Mutations in a nanobody designed against a Pseudomonas KfrB domain-containing protein

The target was a KfrB domain-containing protein from Pseudomonas.

Target sequence: MKGYLPSVLMKPERSLKICVLNGSRQIEMVIDGQWVCLEVKPEAGLPRGIYQLADAKDPTQTRESAAYSSAIVHVNDRHVWQFSDDGIVKHARSLFKGEPKVGQPYDVSYEGGRGIAVDVPQQERAKHRVHTPESGLSLGR

Starting nanobody, numbered sequentially along the chain: QVQLVESGGGLVQAGGSLRLSCAASGFTFSDESNYWYRQAPGKEREWVAAIILEVGSTEYADSVKGRFTISRDNAKNTVYLQMNSLKPEDTAVYYCYVYLGSQYWGQGTQVTVSA

The two are predicted to dock like this:
Amino acid sequence: MKGYLPSVLMKPERSLKICVLNGSRQIEMVIDGQWVCLEVKPEAGLPRGIYQLADAKDPTQTRESAAYSSAIVHVNDRHVWQFSDDGIVKHARSLFKGEPKVGQPYDVSYEGGRGIAVDVPQQERAKHRVHTPESGLSLGR
Amino acid sequence: QVQLVESGGGLVQAGGSLRLSCAASGFTFSDESNYWYRQAPGKEREWVAAIILEVGSTEYADSVKGRFTISRDNAKNTVYLQMNSLKPEDTAVYYCYVYLGSQYWGQGTQVTVSA
Repeated sequence: MKGYLPSVLMKPERSLKICVLNGSRQIEMVIDGQWVCLEVKPEAGLPRGIYQLADAKDPTQTRESAAYSSAIVHVNDRHVWQFSDDGIVKHARSLFKGEPKVGQPYDVSYEGGRGIAVDVPQQERAKHRVHTPESGLSLGR
Repeated sequence: QVQLVESGGGLVQAGGSLRLSCAASGFTFSDESNYWYRQAPGKEREWVAAIILEVGSTEYADSVKGRFTISRDNAKNTVYLQMNSLKPEDTAVYYCYVYLGSQYWGQGTQVTVSA
């Protein structure tokens, strides 16, 4: 057992997870092998859950075409994390021309593992069709 | 097959510098968080430095902050640890590490800092 570091039994040191509960999202980090809450922010419409950012997949690794249409989970200066059908994906921040916001859905696509520039959120692209506040793109899915 | 190979260790006098390298194969460093750990004789392996995607920056253990710098050369798929102002307590085997759903460790490179 001595050959295992604390990070073997949990995510690596300084990894983040996002815990959405009770109207808040907590940003937690591994510090000295333990999860520590760093910040509490508004939930931004994210569903309840625990989102392990260290497990996010990189769409550029497969050289396959792919498309994602779900909400943004987390953003920093270099990357954007987005929900996918089977977990979380991570995108280079440079794909996004604007300021991606947590909770907003975006259409992000890859052709042959190469990401396509993203201008606006999904809702803004559709706003000529539907001019109602919050139910325009929500189909109850 | 994921492999990590450290190099650049050696014997250096206190106050000196060394640069460690970690060459990776089987995955691309630029799309993952990258880590350096170390293990001194008789002690547990401890975290030293990392490039952390989720934070968007480099992070350091308090004991090395200001003296060590982690960096990456994406074209060579290689991560570096520049170690300056070395102290005898920096003596350890230094390990490169990555998490890709499983943990992967290099075999380590010895750093010895003489008084």

All structures and changes in binding described here were computed, and none was measured.

The first mutation, D31Q, replaced a CDR1 aspartate that lay against target Asp58 and hydrogen-bonded through its backbone to target Lys90. Predicted binding was improved, and the mutant became the current lead. Gln31 kept both contacts and added a hydrogen bond to target His79, although binder Tyr35 lost its bond to the backbone of target Glu13. Removing a negative charge from beside Asp58 probably relieved repulsion.

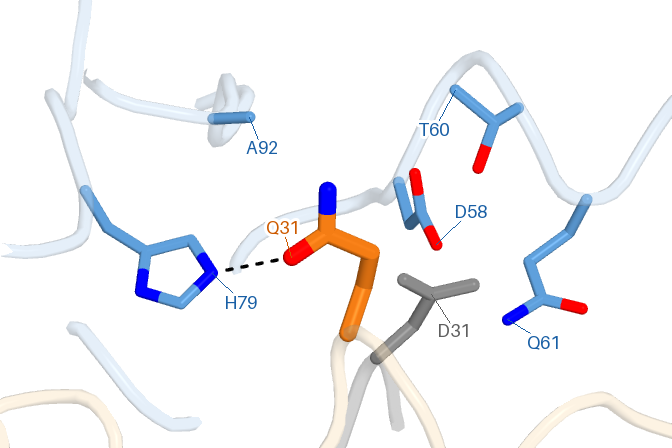
D31Q near target Asp58, His79 and Ala92, with the old side chain gray, the new one orange and target residues blue. The close-ups each come from a single predicted structure, whose polar contacts are dashed; the discussion ignores those that don't recur across predictions.

Q103I altered a CDR3 glutamine that rested on target Pro6. Predicted binding was greatly reduced, and the mutant could not be placed reliably on the target. Isoleucine has no polar side-chain group and may have suited this spot poorly, but the original contact alone did not explain so large an effect.

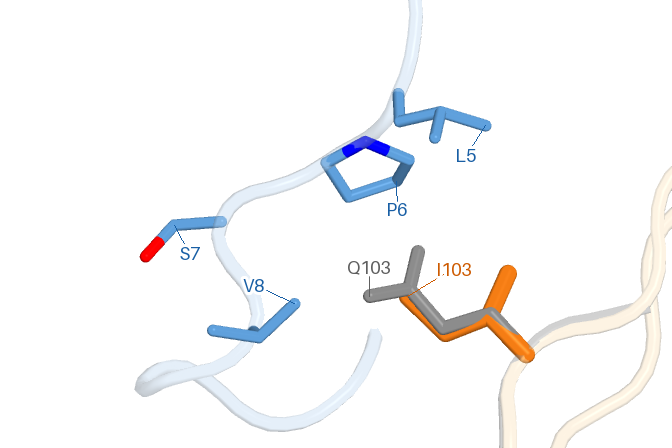
Q103I overlaid on the lead's pose, with target Leu5, Pro6, Ser7 and Val8.

In CDR2, G56Y added an aromatic ring where glycine had only grazed target Asn76 and Arg78. The mutant was predicted to bind more weakly. Tyr56 lay against target Asp77 and Arg78 and hydrogen-bonded to the latter, while binder Val55 gained contact with target Leu16 and Met29. The added contacts did not help, perhaps because this polar target loop accommodated bulk poorly.

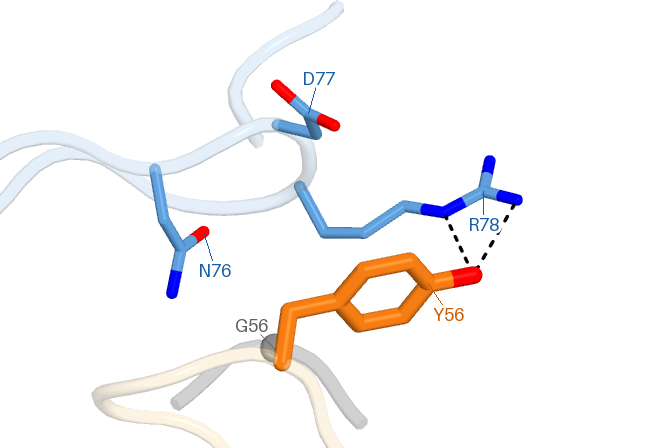
G56Y beside target Asn76, Asp77 and Arg78.

E59I replaced the CDR2 glutamate that lay along target Arg14 and formed a salt bridge with it. Predicted binding was sharply reduced, and no dependable binding arrangement emerged. Isoleucine cannot pair with arginine's positive charge, so loss of the bridge was the likely cause.

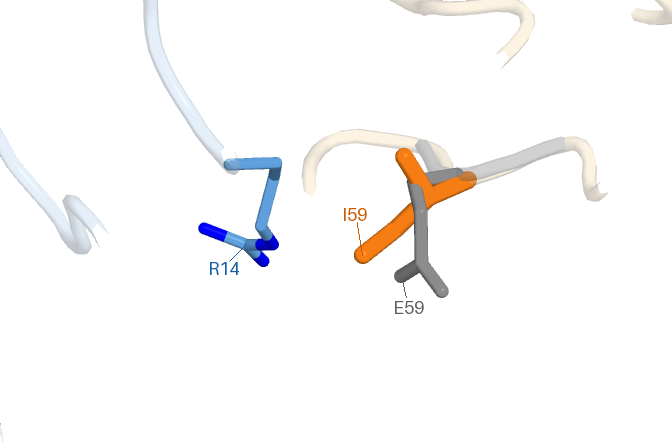
E59I overlaid on the lead's pose, with target Arg14.

G56I put a branched hydrocarbon in place of the glycine at the edge of target Asn76 and Arg78. Predicted binding was reduced. Ile56 touched both residues and target Asp77, binder Val55 again reached target Leu16 and Met29, and binder Tyr35 recovered its hydrogen bond. A bulky nonpolar group may have shielded the polar loop from water without supplying hydrogen bonds in return.

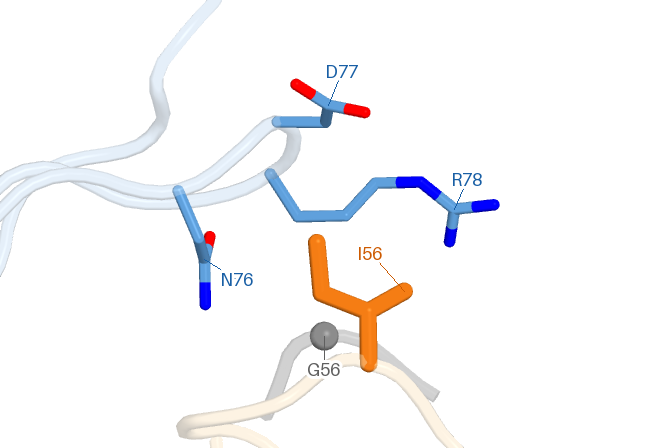
G56I beside target Asn76, Asp77 and Arg78.

Y35K exchanged the CDR1 tyrosine that sat on target Pro12 for lysine. The mutant was predicted to bind far more weakly, and its position on the target was uncertain. Aromatic rings stack well against proline, and a flexible, charged chain was probably a poor substitute.

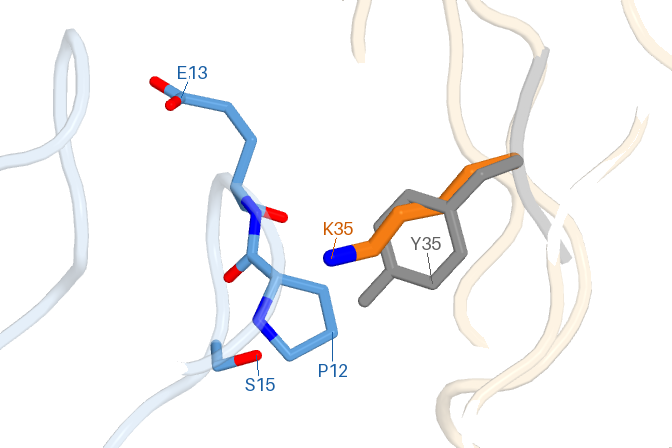
Y35K overlaid on the lead's pose, with target Pro12, Glu13 and Ser15.

T28Y enlarged a CDR1 threonine whose backbone hydrogen-bonded to target Gln61. Predicted binding was essentially unchanged, and the mutation was not kept. Tyr28 retained that bond, leaned on Gln61 and hydrogen-bonded to target Arg63. Elsewhere, binder Tyr35 regained its bond to target Glu13, while binder Trp105 lost contact with target Leu5. The gains and the loss may have offset each other.

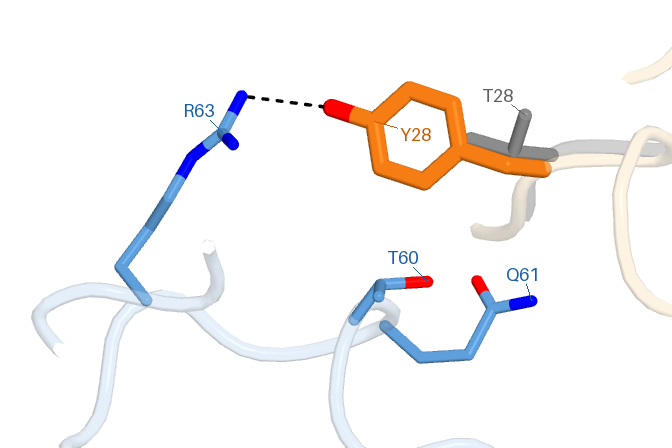
T28Y with target Thr60, Gln61 and Arg63.

G56S gave a small hydroxyl side chain to the position where glycine skirted target Asn76 and Arg78. This mutant was predicted to bind more tightly and became the current lead. Ser56 hydrogen-bonded to target Asp77 and touched Arg78. The binder's Val55 contacts and Tyr35 hydrogen bond also appeared, but both had accompanied G56I too. The likelier distinction was that serine offered the loop a polar partner with little bulk.

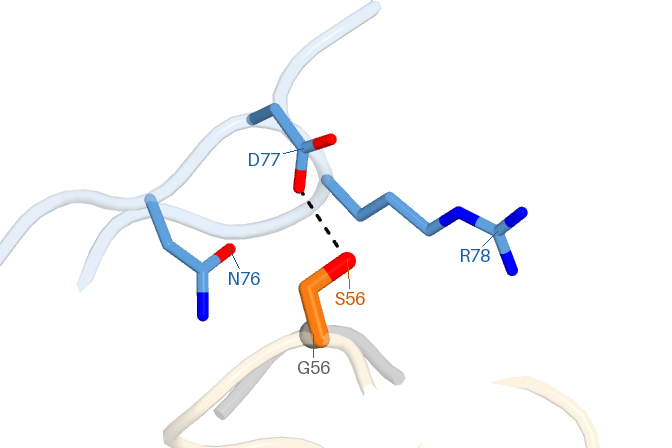
G56S beside target Asn76, Asp77 and Arg78.

L53Y changed the CDR2 leucine that nestled against target His79, Trp81 and Lys90 and bonded through its backbone to target Asn76. Predicted binding was greatly reduced, with no trustworthy model of the complex. A long, rigid ring may not have fitted the space among these side chains.

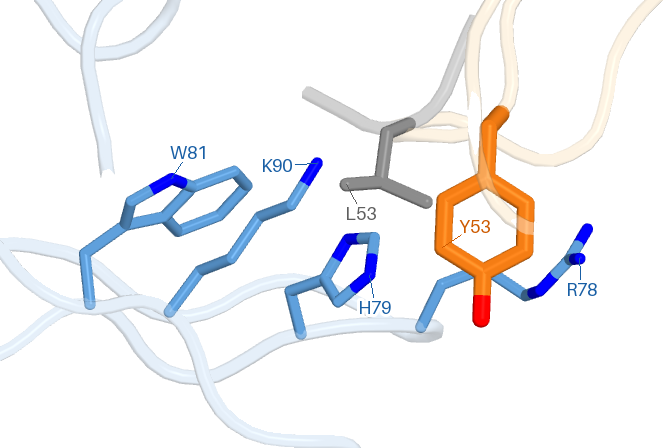
L53Y with target Arg78, His79, Trp81 and Lys90.

L53M substituted an unbranched chain for the same leucine among target His79, Trp81 and Lys90. The mutant was predicted to bind more weakly. Met53 kept the backbone bond and the His79 contact but no longer reached Trp81 or Lys90. Binder Thr28 and Gln31 lost hydrogen bonds, and binder Arg72 came near the like-charged target Arg78. Methionine apparently filled the site less well, so hydrophobicity alone seemed insufficient.

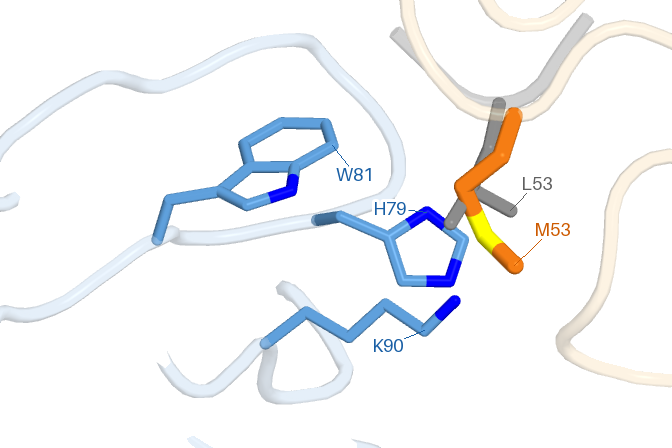
L53M with target His79, Trp81 and Lys90.

Y35F removed the hydroxyl from the binder tyrosine, which in the current lead both covered target Pro12 and hydrogen-bonded to the backbone of target Glu13. Predicted binding was severely reduced, and the mutant found no convincing placement. Since the ring remained, the result suggested that this position also needed a hydrogen-bonding group.

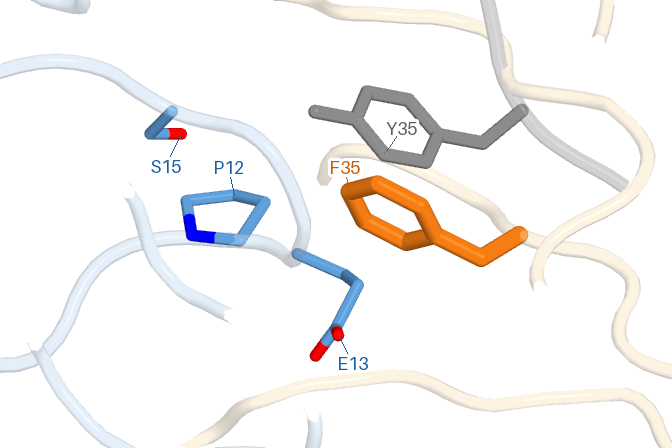
Y35F with target Pro12, Glu13 and Ser15.

L53F placed a purely nonpolar ring where binder Leu53 met target His79, Trp81 and Lys90. The mutant was predicted to bind much more weakly, and its orientation remained unresolved. The similar result with tyrosine pointed to the ring's size and shape, rather than the hydroxyl, as the obstacle.

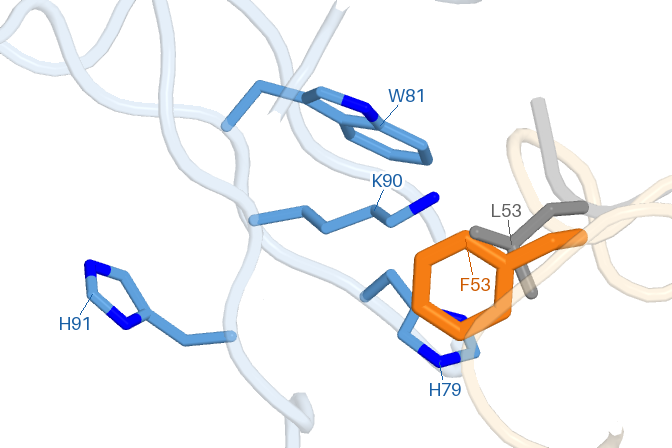
L53F overlaid on the lead's pose, with target His79, Trp81, Lys90 and His91.

L53I moved the branch point of the leucine lying against target His79, Trp81 and Lys90 without changing its size. Predicted binding was improved, making this mutant the current lead. Ile53 preserved those contacts and the backbone bond to target Asn76. Binder Gln31 lost hydrogen bonds to target Asp58 and Ala92, and binder Glu54 lost contact with Trp81, so the contacts did not explain the gain. Branching nearer the backbone may have steadied the loop.

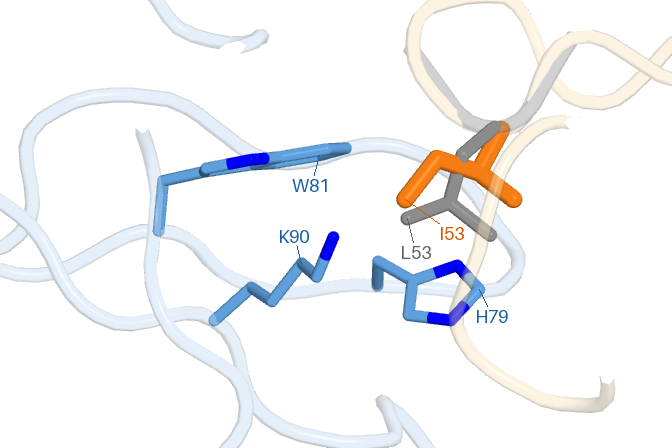
L53I with target His79, Trp81 and Lys90.

Q103L replaced the CDR3 glutamine, which by then touched target Pro6 and Ser7 and hydrogen-bonded to the Ser7 backbone. Predicted binding was reduced. Leu103 only brushed target Pro12. Binder Tyr37 and Tyr97 lost contact with Pro6 and Pro12, respectively, and binder Tyr35 lost its hydrogen bond, although binder Glu54 gained contacts with target Ala54 and Trp81. Together with Q103I, this suggested that a polar group helped hold this stretch of the target.

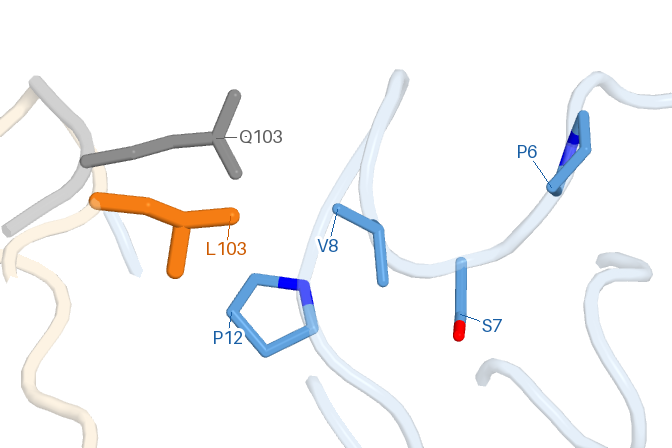
Q103L with target Pro6, Ser7, Val8 and Pro12.

E59D shortened the binder glutamate that ran alongside target Arg14 and paired with its charge. Predicted binding was about the same, and glutamate was retained. Asp59 kept the salt bridge without the packing, and binder Tyr35 lost its hydrogen bond. The contrast with E59I implied that charge mattered more here than length.

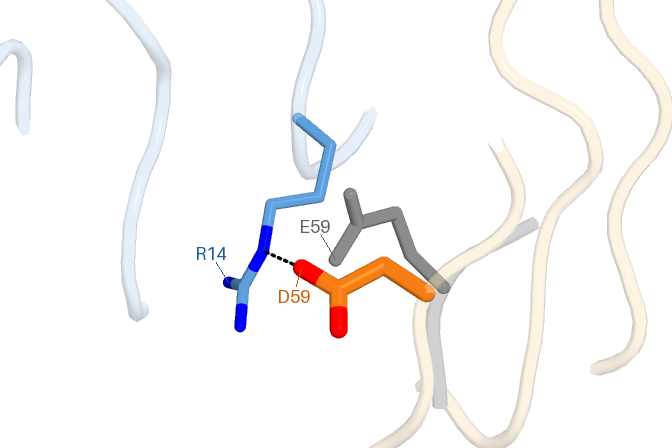
E59D with target Arg14.

Y35T put a short hydroxyl-bearing residue in place of the tyrosine that contacted target Pro12 and Glu13 and bonded to the Glu13 backbone. Predicted binding was greatly reduced, and the complex could not be modelled with confidence. Threonine was probably too short to cover the proline or reach that backbone.

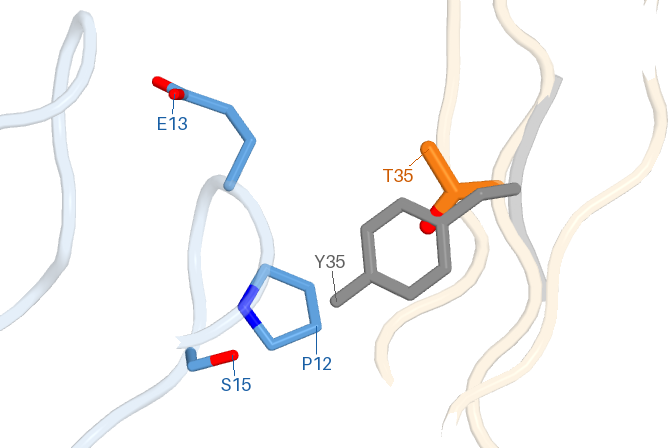
Y35T overlaid on the lead's pose, with target Pro12, Glu13 and Ser15.

Y35W introduced a larger ring system at the same tyrosine, the partner of target Pro12 and Glu13. The mutant was predicted to bind more tightly and became the current lead. Trp35 sat on Pro12 and kept the hydrogen bond to the Glu13 backbone. Binder Glu54 also gained hydrogen bonds to target Ala54 and His74 and contact with target Trp81. Of the replacements tried here, only tryptophan shared tyrosine's combination of an aromatic face and a hydrogen-bond donor, which probably explained its fit.

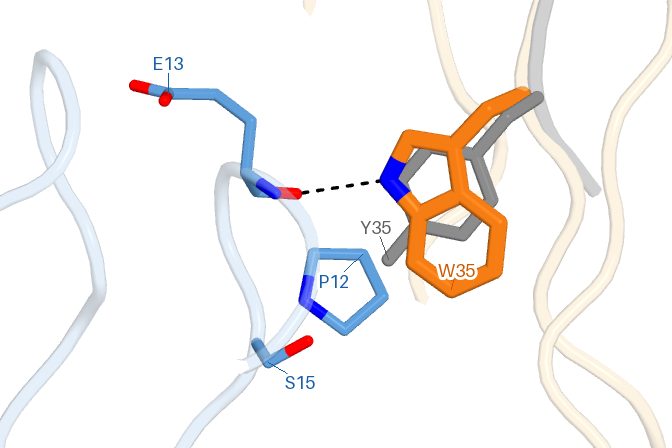
Y35W with target Pro12, Glu13 and Ser15.

The best design overall carried D31Q, Y35W, L53I and G56S. It was predicted to bind much more tightly than the starting nanobody, with a confidently modelled interface.

Final sequence: QVQLVESGGGLVQAGGSLRLSCAASGFTFSQESNWWYRQAPGKEREWVAAIIIEVSSTEYADSVKGRFTISRDNAKNTVYLQMNSLKPEDTAVYYCYVYLGSQYWGQGTQVTVSA

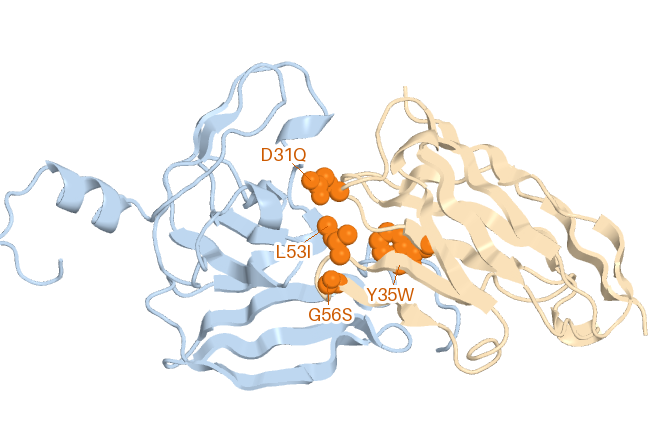
The final complex, with the target pale blue, the binder pale orange and side chains differing from the start shown as orange spheres.

The predictions favored an aromatic hydrogen-bond donor at binder position 35, preferably tryptophan, facing target Pro12 and Glu13. They also favored a branched aliphatic residue at 53, preferably isoleucine, against target His79, Trp81 and Lys90, and an acid at 59 to pair with target Arg14. Neutral glutamine was preferred at 31 beside target Asp58, small polar serine at 56 beside target Asp77, and glutamine at 103 near target Pro6. Position 28 tolerated either threonine or tyrosine. Binder Glu32, Glu54 and Tyr99 made further polar contacts with target Lys90, Asn76 and Asp55, respectively, but were not varied. The predictions argued against rings or methionine at 53, bulk at 56, aliphatic replacements at 59 and 103, and any residue at 35 lacking either the ring or the donor.